Side-chain changes in a minibinder against a Lentibacter copper(I)-binding protein

The target was a copper(I)-binding protein from Lentibacter, possibly a single domain of it. Its site spanned strands and loops where arginines lay among acidic and nonpolar side chains. All structures and outcomes here came from computational prediction, not from experiment.

Target sequence: MRFFVVLLACFLAPALHAQSSPAWTAGHSGKASFASAQGANGLGATLRFEDGESTAQLFITGLWSARPLTLRLSVSYAGGKITPLDTYRHGKIVMLQGQPAYSLTLPRTALRPLKGGDTLIIEDLTQRGVIPLTGSSAAIKAAEAGTGL

Starting sequence of the 90-residue binder: GLSEEQIDELYDELADLKFELRSAFDERKHNHPEEAPALDAEFDALAGEFKAMYIKLRGKELAGEASEAEKAELAAFRAEHRAVVDRQRQ

Co-folded model of the target and the binder:
């Protein structure tokens, strides 16, 4: 009947999704462990864990906001719930490997949305970017296990 | 005018207002996907109107230039924003 339409739709959908949404990965450097992912348009997220600390640092790179205080971070779930992360908003701009990043300190207990959610949402007054949370639970747990807390 | 600190305060507040509104609309769209085009149109209209009105009224209040009528308009705006957000979340 309409096999061309079905084949084309299937071909386009997987390719577009795969190109824009790499999974979260874990890493380790010195006394720090990391979980990170890249989003579209240069957005990136990195969680850093250090030995003996009960908090983690969340870094957002690829910022497009002229006013960092207008950034709002949240997690959406597959069920539609939106959980804000910006209730801990004492965030500031720092330099991360020569690039500006929005840095936010989170208690490790506040990481559940990043482990269990579907999408990390970064929003300012005019634009909204996303970083999929594919593989985030495994990556974050691996990074946490890399520290002595 | 406003100082840089007052401008930062105004825009921080505006970001909170917009985030709350968008979160409520996104949750509603998830629960009522057939309403998504109407909800998107309503959000766009409200977000624009609320931004313009808040900048005008709160800007005057921060500068100490708001009339009593404008202070009352700002209070009414805050109540309307809260009501819209609550209504979408049910």
């Amino acid at each position: 009947m309409r096999f061309f339409v079905v084949l084309l739709a299937c071909f386009l959908a997987p390719a577009l999704h795969a190109q824009s949404s790499p999974a979260w990965t874990a890493g380790h450097s010195g006394k720090a462990s990391f979980a990170s992912a890249q989003g579209a348009n240069g957005l990136g997220a990195t969680l850093r864990f250090e030995d003996g600390e009960s908090t983690a640092q969340l870094f957002i790179t690829g910022l497009w906001s002229a006013r960092p205080l207008t950034l709002r971070l949240s997690v959406s779930y597959a069920g539609g719930k939106i959980t804000p992360l910006d209730t801990y908003r004492h965030g500031k701009i720092v330099m991360l490997q020569g690039q500006p990043a929005y840095s936010l300190t989170l208690p490790r207990t506040a990481l559940r949305p990043l482990k269990g959610g579907d999408t990390l949402i970064i929003e300012d007054l005019t634009q909204r970017g996303v970083i999929p949370l594919t593989g985030s639970s495994a990556a974050i747990k691996a990074a946490e296990a890399g520290t002595g807390l | 005018g406003l100082s840089e600190e007052q401008i930062d305060e105004l825009y921080d507040e505006l970001a909170d207002l917009k985030f709350e509104l968008r979160s409520a609309f996104d949750e509603r769209k998830h629960n009522h996907p057939e309403e998504a085009p109407a909800l998107d149109a309503e959000f766009d209209a409200l977000a624009g109107e609320f931004k313009a009105m808040y900048i005008k009224l709160r800007g005057k209040e921060l500068a100490g230039e708001a009339s009593e009528a404008e202070k009352a308009e700002l209070a009414a705006f805050r109540a309307e924003h809260r009501a819209v957000v609550d209504r979408q979340r049910q």

The starting binder engaged the site through helix 1. Its Asp8, Asp12, Asp16 and Asp26 formed salt bridges to target arginines, its Arg22 paired with target Glu123, and its Tyr11, Leu14 and Lys18 gathered around target Leu125. Each candidate was made from, and compared with, the best design so far, called the parent.

Y11H/D12L was predicted to bind much more weakly. In the parent, binder Tyr11 lay against target Arg67 and Leu125, while binder Asp12 paired with target Arg72 and Arg89. A smaller ring and a lost charge could both have mattered, but the candidate could not be placed reliably, leaving its contacts unknown.

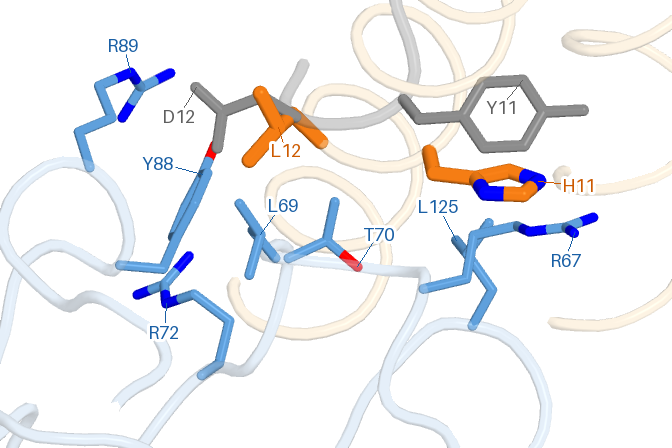
Y11H/D12L is shown near target Arg67, Arg72, Arg89 and Leu125, with old side chains gray, new ones orange and target residues blue. Only one of the repeated predictions is pictured each time, with dashes for its possible hydrogen bonds; only those that persist from model to model count as bonds in the text.

With L14F/K18Q, computed binding fell sharply. Both original residues touched target Leu125, and binder Lys18 also hydrogen-bonded to its backbone. No dependable pose emerged; phenylalanine may have crowded the leucine, or the shorter glutamine may have missed the backbone.

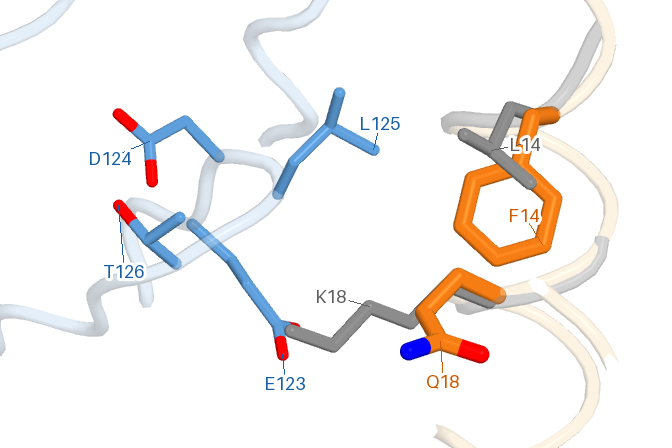
L14F/K18Q is overlaid on the parent's pose beside target Glu123 through Thr126.

Y11D/D12W/R22W was predicted to be strongly deleterious. It put a charge in place of the ring beside target Leu125 and replaced the salt-bridging binder Asp12 and Arg22 with bulky, neutral tryptophans. Charge pairing probably suffered, although the new arrangement was uncertain.

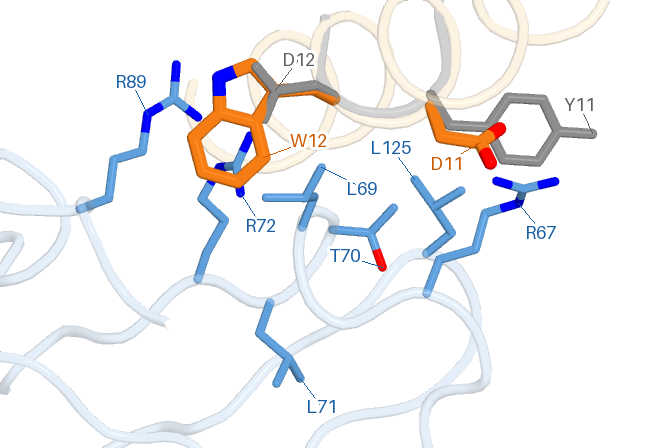
Y11D and D12W are overlaid on the parent's pose near target Arg67, Arg72, Arg89 and Leu125.

F19Y/R22K greatly reduced predicted binding. Binder Phe19 had rested against target Arg72, Ser74 and Pro84, and binder Arg22 had paired with target Glu123. That such conservative changes left no credible pose suggested a poor fit for the added hydroxyl, the shorter lysine, or both.

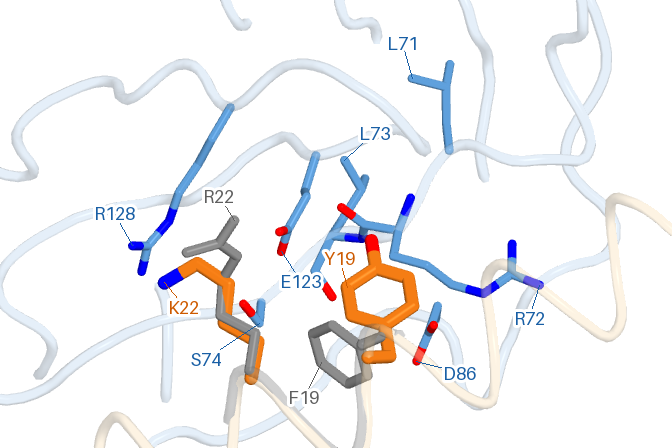
F19Y/R22K is superimposed on the parent's pose near target Arg72, Ser74, Glu123 and Arg128.

D8N/S23D/R28K was predicted to bind more tightly and became the parent. Binder Asn8 hydrogen-bonded to target Arg67 in place of a salt bridge. Binder Asp23 paired with target Arg72, whereas serine had touched Ile82, and position 28 remained without a stable contact. The pose shifted: target Arg72 left binder Asp12 and Asp16, binder Lys18 gained a salt bridge to target Glu123, and binder Phe19 reached target Glu123 and Asp124. The new carboxylate may have favored this rearrangement, but no change was tested alone.

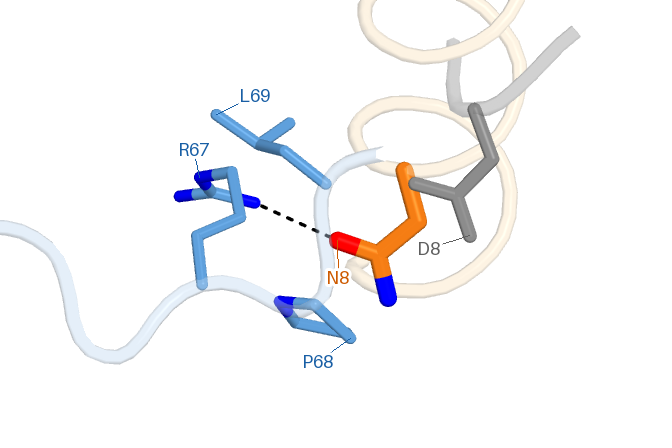
D8N is shown beside target Arg67, Pro68 and Leu69.

The predicted effect of F19D/R22K was strongly negative. Binder Phe19 had been nestled among target Leu71, Arg72, Tyr88, Glu123 and Asp124, with binder Arg22 bridging to Glu123. The candidate's pose was unresolved, but aspartate would plausibly sacrifice ring packing and repel the nearby target acids.

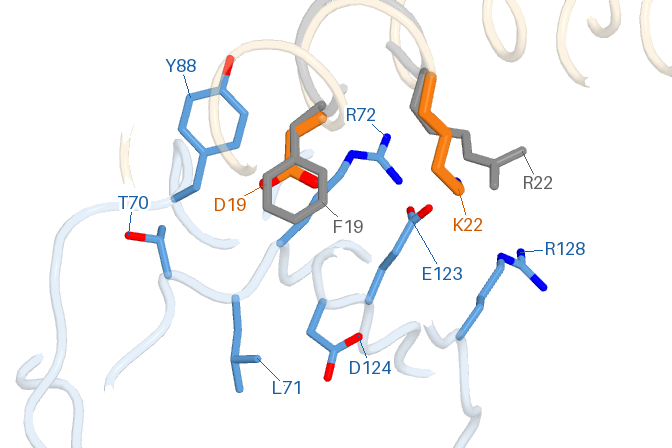
F19D/R22K is overlaid on the parent's pose near target Arg72, Tyr88, Glu123 and Asp124.

Computed binding went far down with N8E/R22E/D23W. In the parent, binder Asn8 bonded to target Arg67, and binder Arg22 and Asp23 paired with target Glu123 and Arg72, respectively. Reversing one charge and removing the other probably broke those pairs, though no trustworthy pose was available to confirm it.

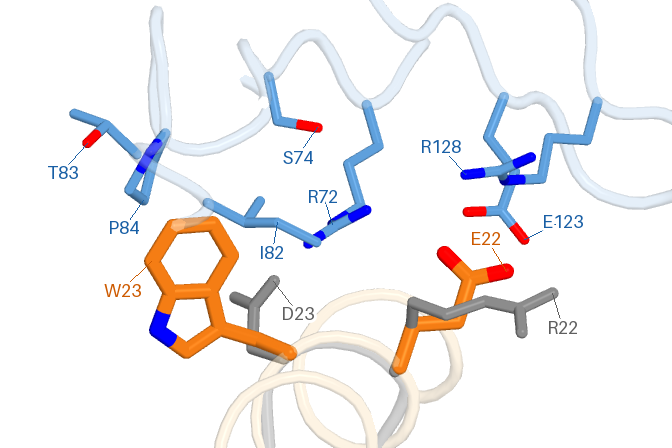
R22E and D23W are superimposed on the parent's pose near target Arg72, Ile82 and Glu123.

D23E/H30A/Y54F was predicted to bind far more weakly. It lengthened the acid paired with target Arg72, removed the histidine ring lying against target Gly80 and Lys81, and took the hydroxyl from binder Tyr54, which had no persistent target contact. Without a reliable pose, these effects could not be separated.

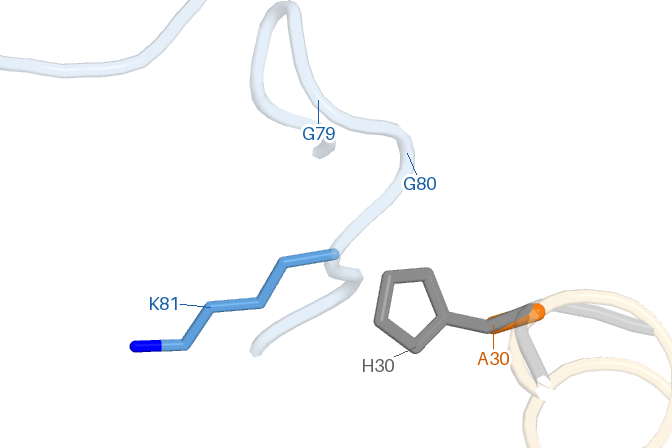
H30A is overlaid on the parent's pose beside target Gly79, Gly80 and Lys81.

For E4R/L14F/F19M, predicted binding was greatly reduced. Binder Glu4 had formed a salt bridge with target Arg67, which arginine would be expected to repel. Extra bulk beside target Leu125 and loss of the binder's Phe19 ring may also have contributed, but the new contacts were undetermined.

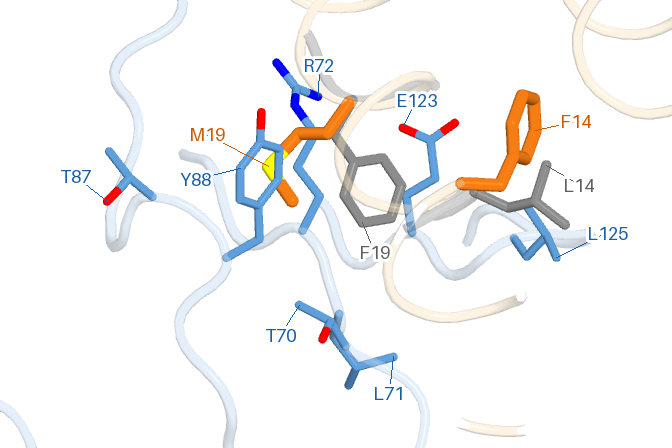
L14F and F19M are superimposed on the parent's pose near target Arg72, Tyr88, Glu123 and Leu125.

N8D/D26L had a large negative predicted effect. Binder position 8, facing target Arg67, reverted to its starting residue, while position 26 lost the aspartate that paired with target Arg72 and touched Ile82. Because the starting design had accommodated Asp8, leucine seemed the likelier cause, though the candidate gave no convincing pose.

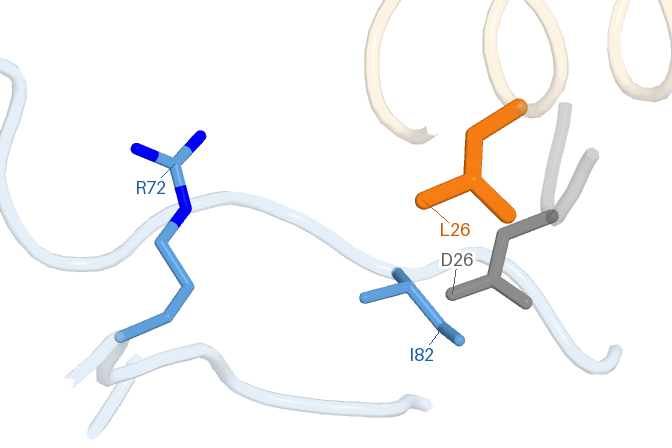
D26L is shown with target Arg72 and Ile82.

Y11N/D16V was predicted to be highly deleterious. Binder Tyr11 had leaned on target Arg67 and Leu125, whereas binder Asp16 only grazed target Tyr88. The pose became uncertain, perhaps through loss of the ring's packing or of negative charge near a basic surface.

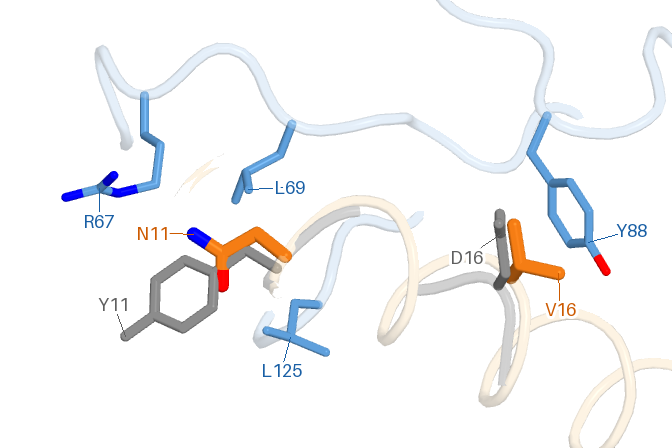
Y11N/D16V is overlaid on the parent's pose near target Arg67, Tyr88 and Leu125.

With A15H/H30E/D86E, computed binding dropped steeply. Binder Ala15 had lightly brushed target Thr70 and Leu125, binder His30 had met target Gly80 and Lys81, and binder Asp86 in helix 3 had no lasting contact. Histidine may have been too large for position 15, but the complex was too uncertain to tell.

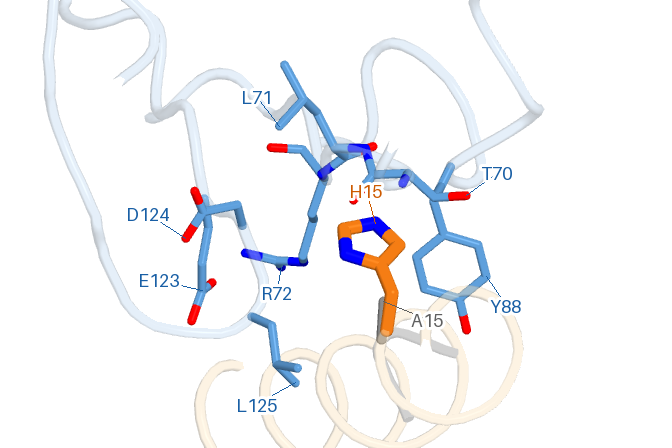
A15H is superimposed on the parent's pose near target Thr70, Arg72 and Leu125.

E5K/A38E/A52D improved predicted binding and was carried forward. Binder position 5 in helix 1 and positions 38 and 52 in helix 2 made no consistent target contact before or after. Binder Phe19 gained contact with target Thr87, but the contacts did not clearly explain the improvement.

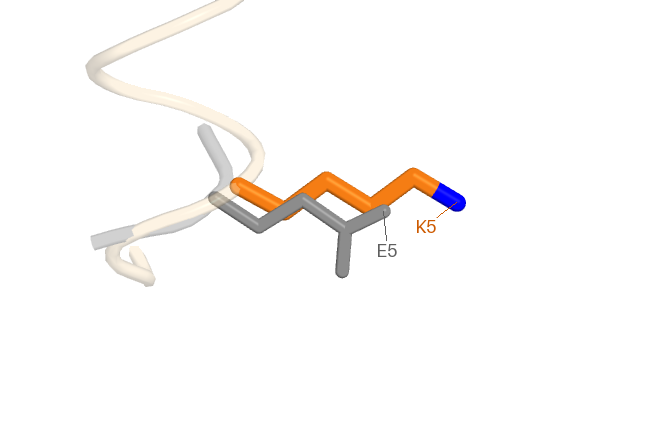
E5K is shown with no target residue close enough to draw.

Y11L/D26E was predicted to bind much more weakly. Binder Leu11 only skimmed target Leu69, Thr70 and Leu125, where tyrosine had packed against Arg67 and Leu125. Binder Glu26 touched target Ile82 but lacked the salt bridge to Arg128 that aspartate made in this parent. Binder Asp16 and Phe19 gained contact with target Tyr88 as Phe19 left Thr87, which apparently did not compensate.

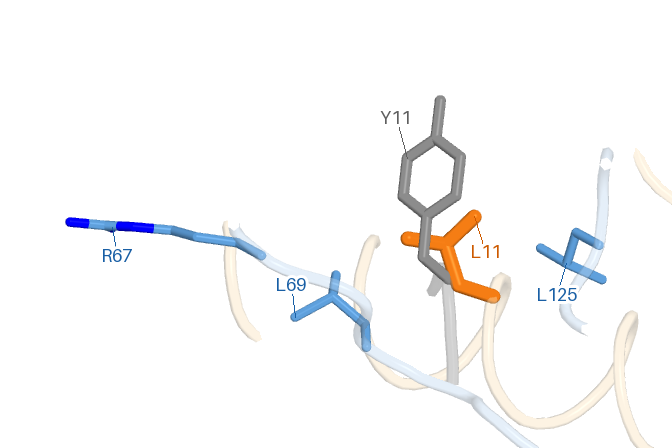
Y11L is shown with target Arg67, Leu69 and Leu125.

The predicted effect of L17V/L74V/V85I was negative. None of these binder positions, in helices 1 and 3, steadily touched the target in either design. Nevertheless, binder Asp12 lost a hydrogen bond to target His90, binder Phe19 traded target Thr87 for Thr70, and binder Arg22 met the like-charged target Arg72. Altered packing within the binder may have been transmitted to the interface.

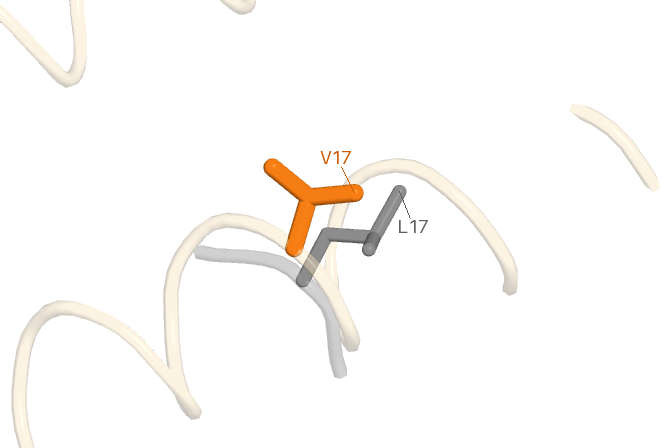
L17V is shown without target residues, none being near enough.

G59K/L62K was predicted to be beneficial and became the parent. Neither helix 2 position held a target contact before or after. Elsewhere on that helix, binder Phe50 gained contact with target Leu125, and binder Tyr54 with Leu125 and Thr126. Meanwhile binder Tyr11, Phe19 and His30 lost contact with target Leu125, Thr87 and Lys81, respectively. The added aromatic packing may have outweighed these losses, although how the lysines promoted it was unclear.

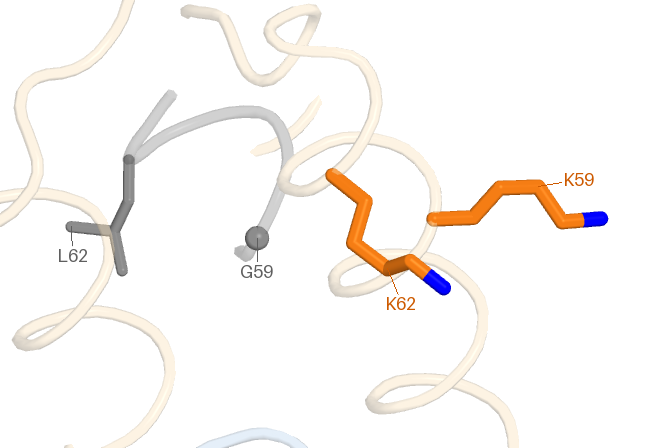
G59K/L62K is shown with the old binder overlaid on the new pose and no target residue near enough to draw.

D12S/A15G/R22K sent computed binding far down. Binder Asp12 had hydrogen-bonded to target Thr70 and His90, binder Ala15 had just reached target Leu125, and binder Arg22 had paired with target Glu123. No reliable pose was obtained; shorter side chains may have missed their partners, and glycine may have loosened the helix.

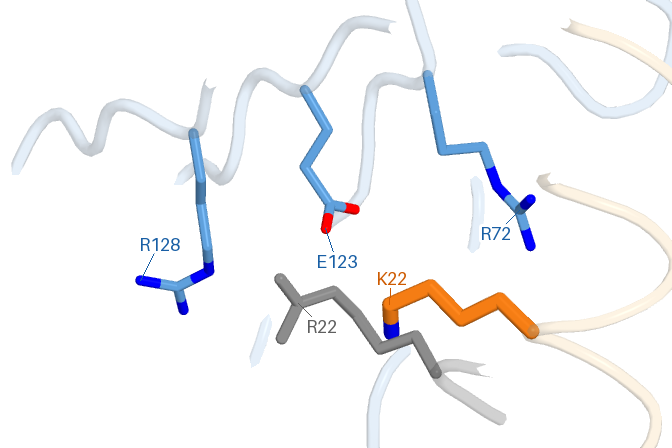
R22K is shown with target Arg72, Glu123 and Arg128.

The best design carried E5K/D8N/S23D/R28K/A38E/A52D/G59K/L62K. It was predicted to bind far more tightly than the starting design, and its interface was modelled with confidence.

Final sequence: GLSEKQINELYDELADLKFELRDAFDEKKHNHPEEAPELDAEFDALAGEFKDMYIKLRKKEKAGEASEAEKAELAAFRAEHRAVVDRQRQ

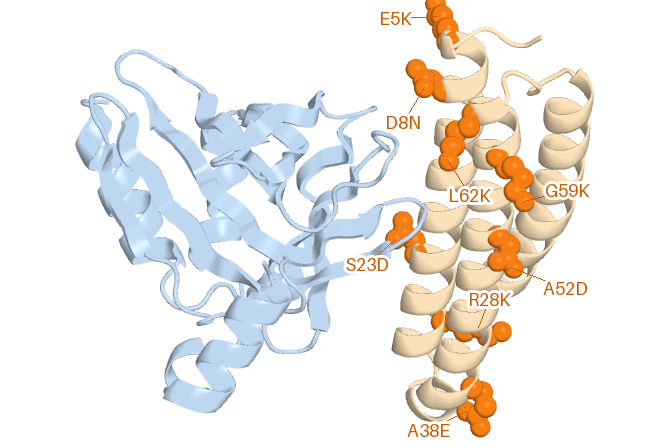
The final complex is shown with the target pale blue, the binder pale orange and side chains that differ from the start as orange spheres.

Overall, the predictions favored a binder that surrounded target Leu125 with nonpolar surface and matched the nearby charges. Binder Leu14, Lys18, Phe50 and Tyr54 enclosed that leucine, while the rings of binder Tyr11 and Phe19 lay against target Arg67 and Arg72, respectively. The basic binder residues Lys18 and Arg22 paired with target Glu123, and Lys18 also bonded to the backbone of target Asp124 and Leu125. Binder acids at 16, 23 and 61 met target Arg89, Arg72 and Arg67, respectively. Short polar side chains supplied hydrogen bonds, from binder Asn8 to target Arg67 and from binder Asp12 to target Thr70 and His90.

The predictions disfavored candidates that replaced binder Tyr11, Lys18, Phe19 or Arg22, even conservatively, enlarged positions 14 or 15, or exchanged interface aspartates for nonpolar residues or longer glutamates. Because changes always came in groups, these preferences remained inferences for any one position. The favored pattern was to keep the aromatic contacts and charge pairs intact, add an acid within reach of target Arg72, and place further charged changes outside the contact surface.